Shaping a minibinder against an antibiotic biosynthesis monooxygenase

The starting design is a 94-residue minibinder that rests its second and third helices against an antibiotic biosynthesis monooxygenase from Gammaproteobacteria. All structures and binding outcomes here are computed predictions, and none comes from an assay.

Target sequence, possibly a single domain: MIYVTAELQIKPEVDLIQAKQQIQTFCSDMESEVGCVQATATYDVEDERRVILWERYQDQAAIEAHFAMPHTQAFIALGLTELVKATNSRF

Starting binder: GITEEDRRELEALIRAAYEEVAAELGDDESMLALLDAMFGGLLEYVEAELERGRDVSSEEERRAVLAALADAVPAQRDYARTLFRSIAASRRSR

Here is the predicted structure of the unmutated complex.
Amino acid sequence: MIYVTAELQIKPEVDLIQAKQQIQTFCSDMESEVGCVQATATYDVEDERRVILWERYQDQAAIEAHFAMPHTQAFIALGLTELVKATNSRF
Amino acid sequence: GITEEDRRELEALIRAAYEEVAAELGDDESMLALLDAMFGGLLEYVEAELERGRDVSSEEERRAVLAALADAVPAQRDYARTLFRSIAASRRSR
């Protein structure tokens, strides 16, 4: 099991309500992936434009599959957010 | 509609972006495998969108589709660079 936190920044010109809706849809799509066990979006209590995605994958191959998924590519292509940092961890 | 030349131009942009990031990874096989997955997915996404756009009837719609896809390439490149830099930074601090 690999745990991932991905910190995203919603761009200032992007409508916050629409961004949160799209992020929620993306998380739902992520949880439809065979190897993705969890995808949960949370928002920084001091800045709702700072997003932390809490993700869990079965293994590294599942992470590779996640990045190959059409819904992942579509989300990145929307250009709503920028990746700030990603951290992989495990027990 | 969207032409074969449009497809070749987008594929060339994707290839150039891939090579740019790959050069930063050197011979790190595990990171190259992840990069291959990311850009393989990007290529499939772009090809599916080009196919969906074959039947657009207006030049304005055609240009909008192609512009959006051309913008998706640097978005993926920048995402990939940040991801790999995050991994590299973690390795140095440990």

Binder helix 2 lies along a helical face of the target, from E64 past F67 to A77. Helix 3 shares part of that face and reaches a target strand running from L83 to A86. Each round makes swaps in the binder and is compared with the baseline, the best design so far.

1. M38F/Y79L. M38, in helix 2, meets target F67 and makes a backbone hydrogen bond to target Q73; Y79, in helix 3, lies against target F67, I76 and L83. Predicted binding after the swaps is greatly reduced. F38 keeps its contacts and adds target I76, but L79 reaches only I76. Leucine may be too small to span this hydrophobic patch, though either swap could be responsible.

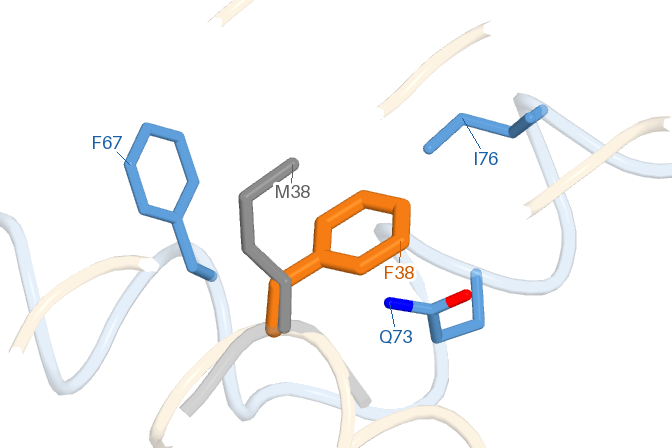
M38F near target F67, Q73 and I76, with the old side chain gray, the new one orange and target residues blue. Only one of the repeated predictions is pictured each time, with dashes for its possible hydrogen bonds; the text counts only contacts that most of the models share.

2. A37S/L83Y. A37, in helix 2, touches target E64, and the binder's L83, in helix 3, touches target F67. With these applied, predicted binding strengthens, and the pair enters the baseline. S37 still meets E64. Y83 keeps F67, adds target A86 and hydrogen-bonds to target N88, so tyrosine plausibly suits a site that is hydrophobic at one end and polar at the other.

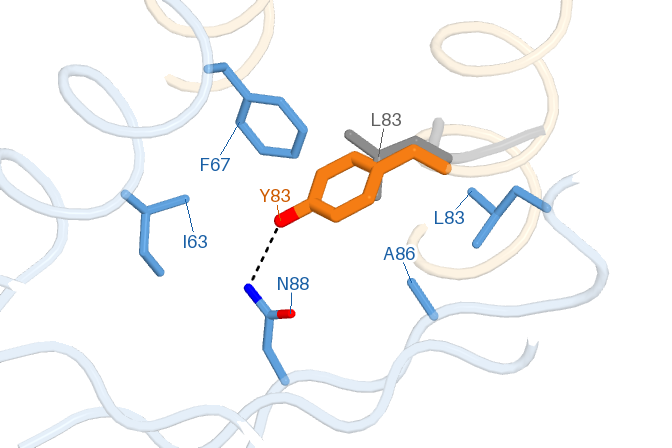
L83Y with target I63, F67, L83, A86 and N88.

3. S37R/Y45N. S37 sits against target E64, while Y45, further along helix 2, covers target Q73, A74 and A77. When the pair is introduced, modelled binding weakens. R37 touches E64 without forming a salt bridge, and N45 has no lasting contact. Losing the ring's broad surface is the likelier cause.

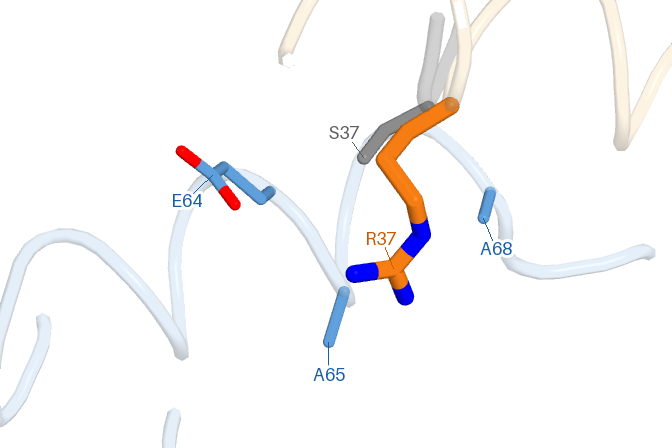
S37R with target E64, A65 and A68.

4. Y45V/S86W. This round changes Y45 again, along with S86 in helix 3, which touches target K85 and A86 and hydrogen-bonds to the A86 backbone. Predicted affinity falls far below the baseline. V45 meets target P70 and Q73 but misses both alanines, and W86 bonds to the backbone of target V84 instead. Lost cover at one site and added bulk at the other may both contribute.

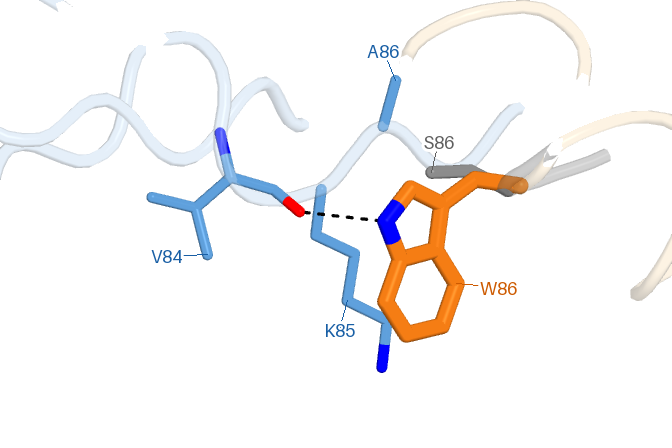
S86W with target V84, K85 and A86.

5. M38L/Y79R. Both original residues lean on target F67. The change is predicted to hurt badly. The binder cannot be placed with confidence, so there are no new contacts to interpret. A charge on the hydrophobic patch is a reasonable suspect, but the leucine is not cleared.

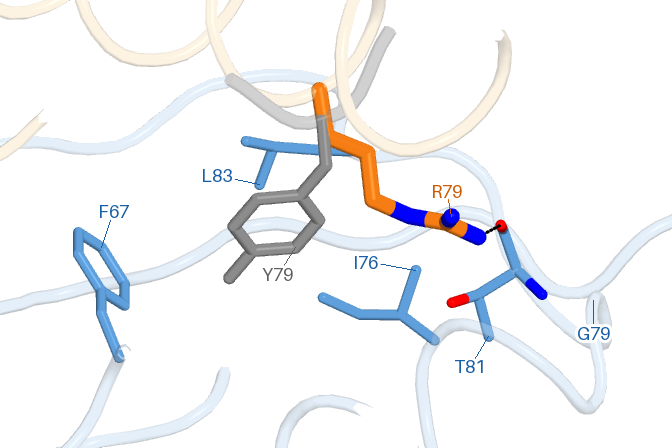
Y79R with target F67, I76, G79, T81 and L83.

6. S30T/Y79A. S30, in helix 2, only grazes target E64, whereas Y79 spans target F67, I76 and L83. The computed consequence is weaker binding. T30 brushes target Q60, and A79 retains just a faint touch on target L83. Leucine, arginine and alanine at 79 have each accompanied a loss, suggesting that the aromatic ring matters.

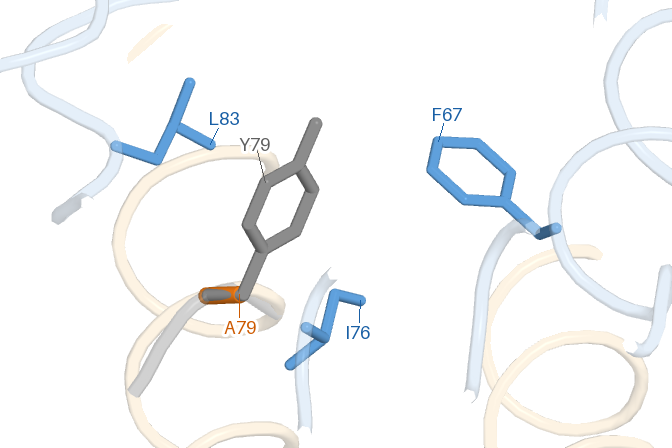
Y79A with target F67, I76 and L83.

7. Y45R/Q76R. Y45 covers target Q73, A74 and A77; the binder's Q76, in helix 3, lightly touches target Q73 and I76. Predicted binding after these swaps is sharply reduced. R76 rests against I76, and binder S30 gains hydrogen bonding to target Q60, but R45 finds no stable partner. A flexible, charged chain probably cannot replace a flat ring over small alanines.

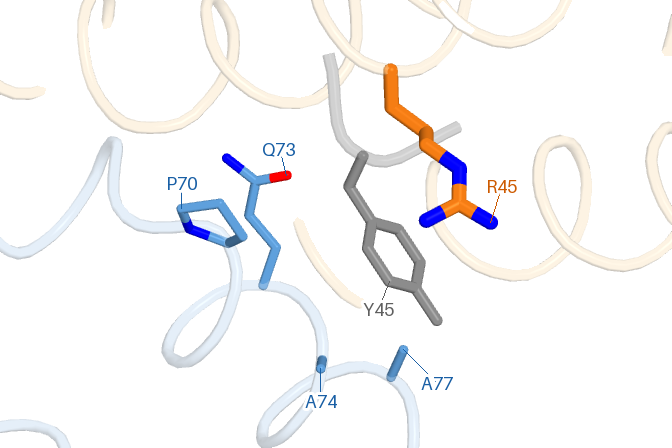
Y45R with target P70, Q73, A74 and A77.

8. S37P/A72S. S37 contacts target E64, and A72, in helix 3, contacts target A77. With both applied, the modelled interaction weakens. Both contacts survive and P37 adds target A68, but the backbone hydrogen bond from binder L42 to target Q73, present since round 2, disappears. Proline may distort helix 2, since it lacks the amide hydrogen that a helix uses.

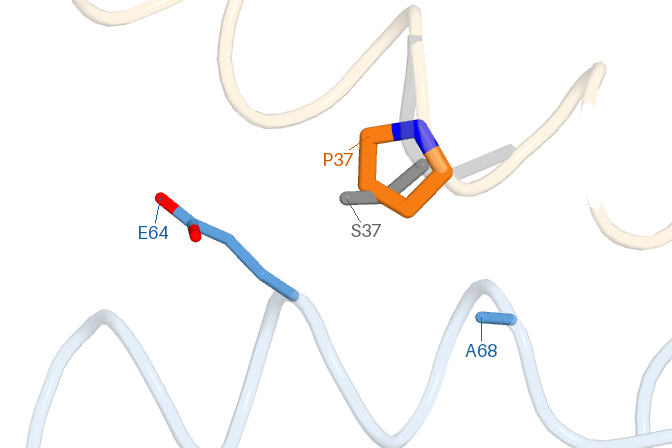
S37P with target E64 and A68.

9. A33R/Q76M. A33, in helix 2, just reaches target E64, and Q76 skims target Q73 and I76. When these are introduced, predicted binding improves, and both are carried forward. R33 forms a salt bridge with E64, while M76 settles against I76. Each turns a marginal contact into a chemically matched one, charge to charge or nonpolar to nonpolar, and their shares cannot be separated.

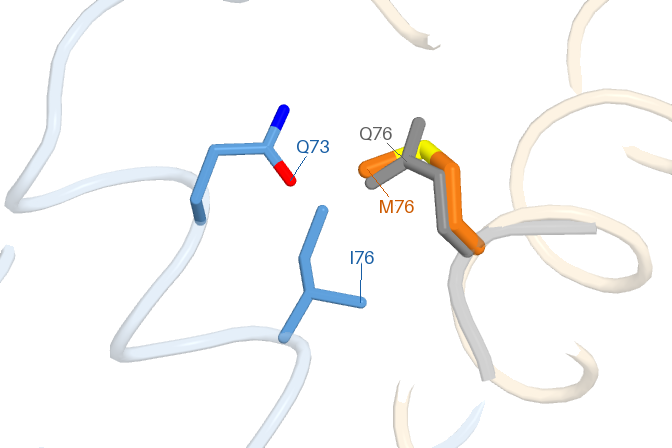
Q76M with target Q73 and I76.

10. A75N/I87L. Both lie in helix 3, A75 brushing target I76 and I87 brushing target A86 and N88. Predicted affinity roughly matches the baseline, which stays. N75 hydrogen-bonds to the backbone of target I76 and A77, and L87 sits against N88. The new bonds may merely replace ones that water would supply.

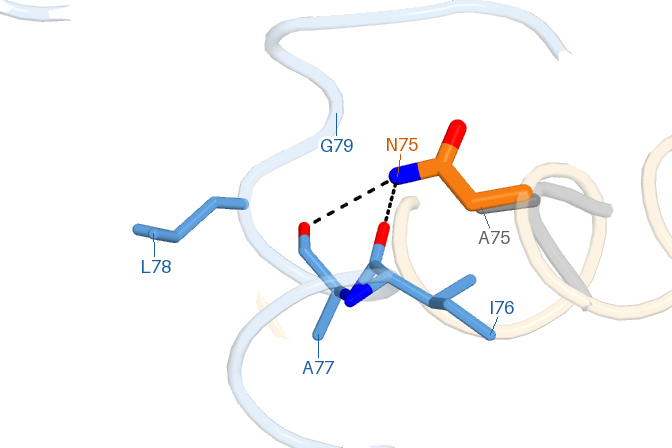
A75N with target I76, A77, L78 and G79.

11. L34F/Y83F. L34, in helix 2, contacts target I63, E64 and F67; Y83 contacts target F67, L83 and A86 and bonds to N88. In the model, the change hurts. F34 keeps the same partners, but F83, lacking the hydroxyl, loses the N88 bond and also target L83. The hydroxyl may matter, although crowding by F34 could contribute.

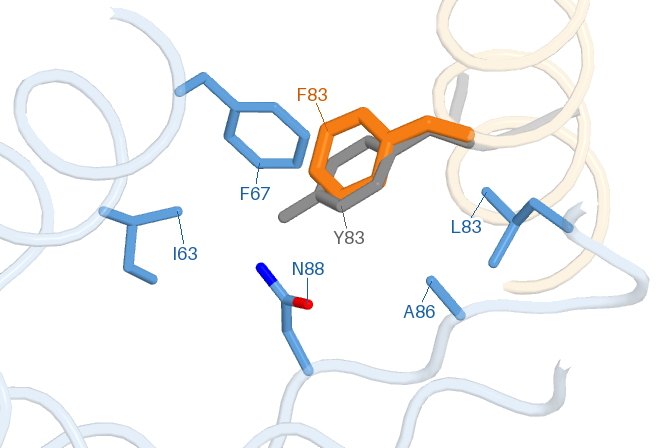
Y83F with target I63, F67, L83, A86 and N88.

12. D71N/A75N. D71, in helix 3, has no persistent target contact, and A75 grazes target I76. The predicted consequence is preserved binding, and neither swap is kept. N71 stays clear of the target, while N75 repeats its backbone bonds from round 10, again with no evident benefit.

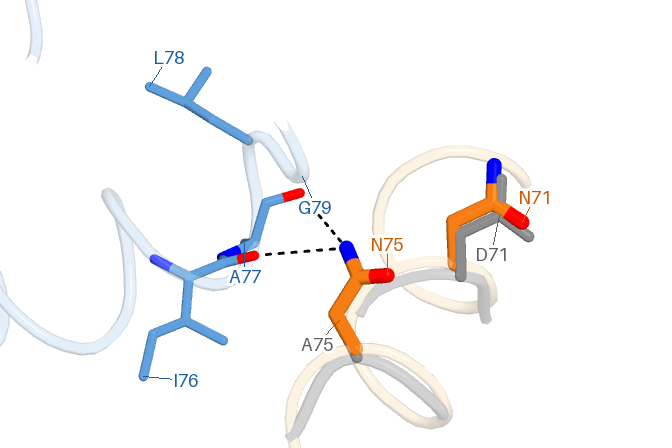
D71N/A75N with target I76, A77, L78 and G79.

13. L34G/L42R. L34 lies against target I63, E64 and F67, and L42, also in helix 2, makes the backbone bond to target Q73. Predicted binding after the swaps is reduced. G34 scarcely reaches E64 and F67, R42 touches Q73 without the bond, and binder Y79 loses target F67. Glycine likely leaves a gap and loosens the helix.

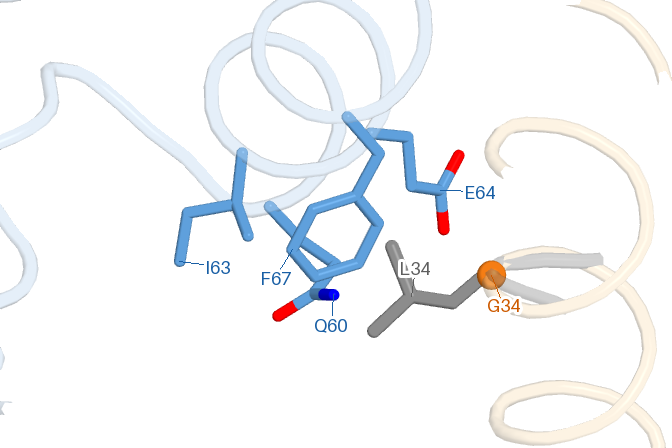
L34G with target Q60, I63, E64 and F67.

14. S37A/D71N. S37 touches target E64, and D71 has no steady partner. With these applied, binding is expected to persist about unchanged, so the baseline stands. A37 still touches E64, and N71 remains unengaged. Since undoing A37S costs little, L83Y probably supplied the gain in round 2.

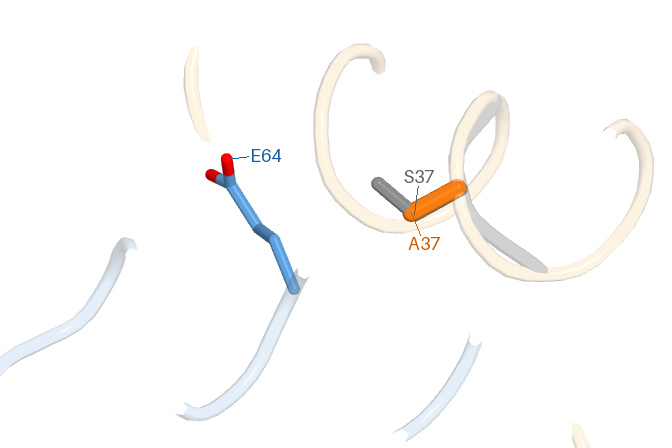
S37A with target E64.

15. L42I/I87V. L42 bonds through the backbone to target Q73, and I87 skims target A86 and N88. When the pair is introduced, computed binding weakens. I42 touches Q73, but neither it nor binder M38 keeps a hydrogen bond there, and binder M76 leaves target I76. V87 only brushes target A86. Isoleucine's branch near the backbone may shift helix 2.

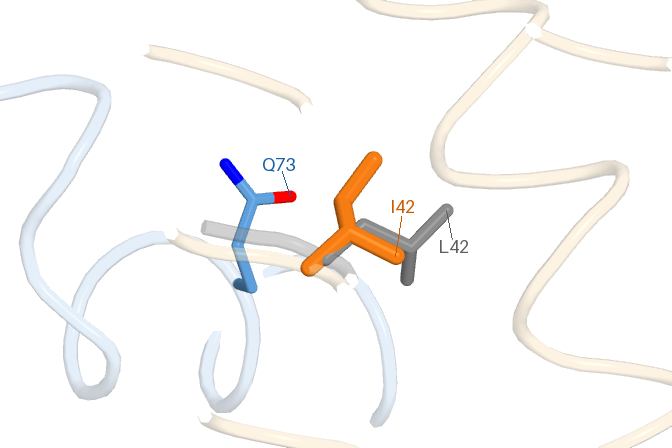
L42I with target Q73.

16. L34H/I87N. L34 contacts target I63, E64 and F67, while I87 lightly meets target A86 and N88. Predicted affinity drops below the baseline. H34 gains a hydrogen bond to target Q60 but gives up I63, and N87 remains marginal. The polar bond apparently does not repay the lost hydrophobic contact, though N87 may share the cost.

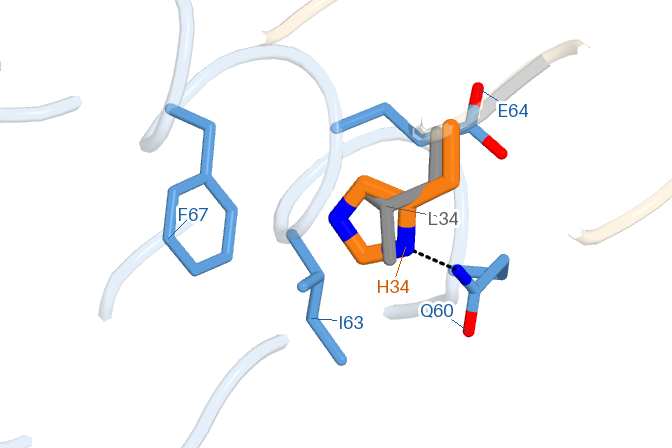
L34H with target Q60, I63, E64 and F67.

The best design is the one from round 9, carrying A33R/A37S/Q76M/L83Y. Its interface is modelled with confidence, and it is predicted to bind far better than the start.

Final binder: GITEEDRRELEALIRAAYEEVAAELGDDESMLRLLDSMFGGLLEYVEAELERGRDVSSEEERRAVLAALADAVPAMRDYARTYFRSIAASRRSR

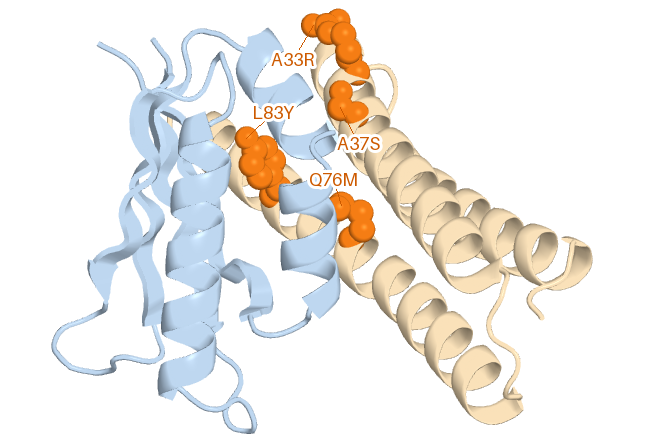
The final complex, with the target pale blue, the binder pale orange and side chains that differ from the start as orange spheres.

The predictions favor a binder that covers the target's hydrophobic I63, F67, I76 and L83, using leucine at binder position 34, methionine at 38 and 76, and tyrosine at 79 and 83. Another tyrosine, at 45, covers target Q73, A74 and A77. The favored polar contacts join binder R33 to target E64, Y83 to target N88, S86 to the target A86 backbone, and the backbone at M38 and L42 to target Q73. Position 37 accepts alanine or serine, and asparagine at 71 or 75 makes little difference.

Because swaps came in pairs, the cautions are inferences. The predictions argue against replacing the tyrosines, putting proline or glycine into helix 2, disturbing the bonds to target Q73, or trading hydrophobic cover for an extra hydrogen bond.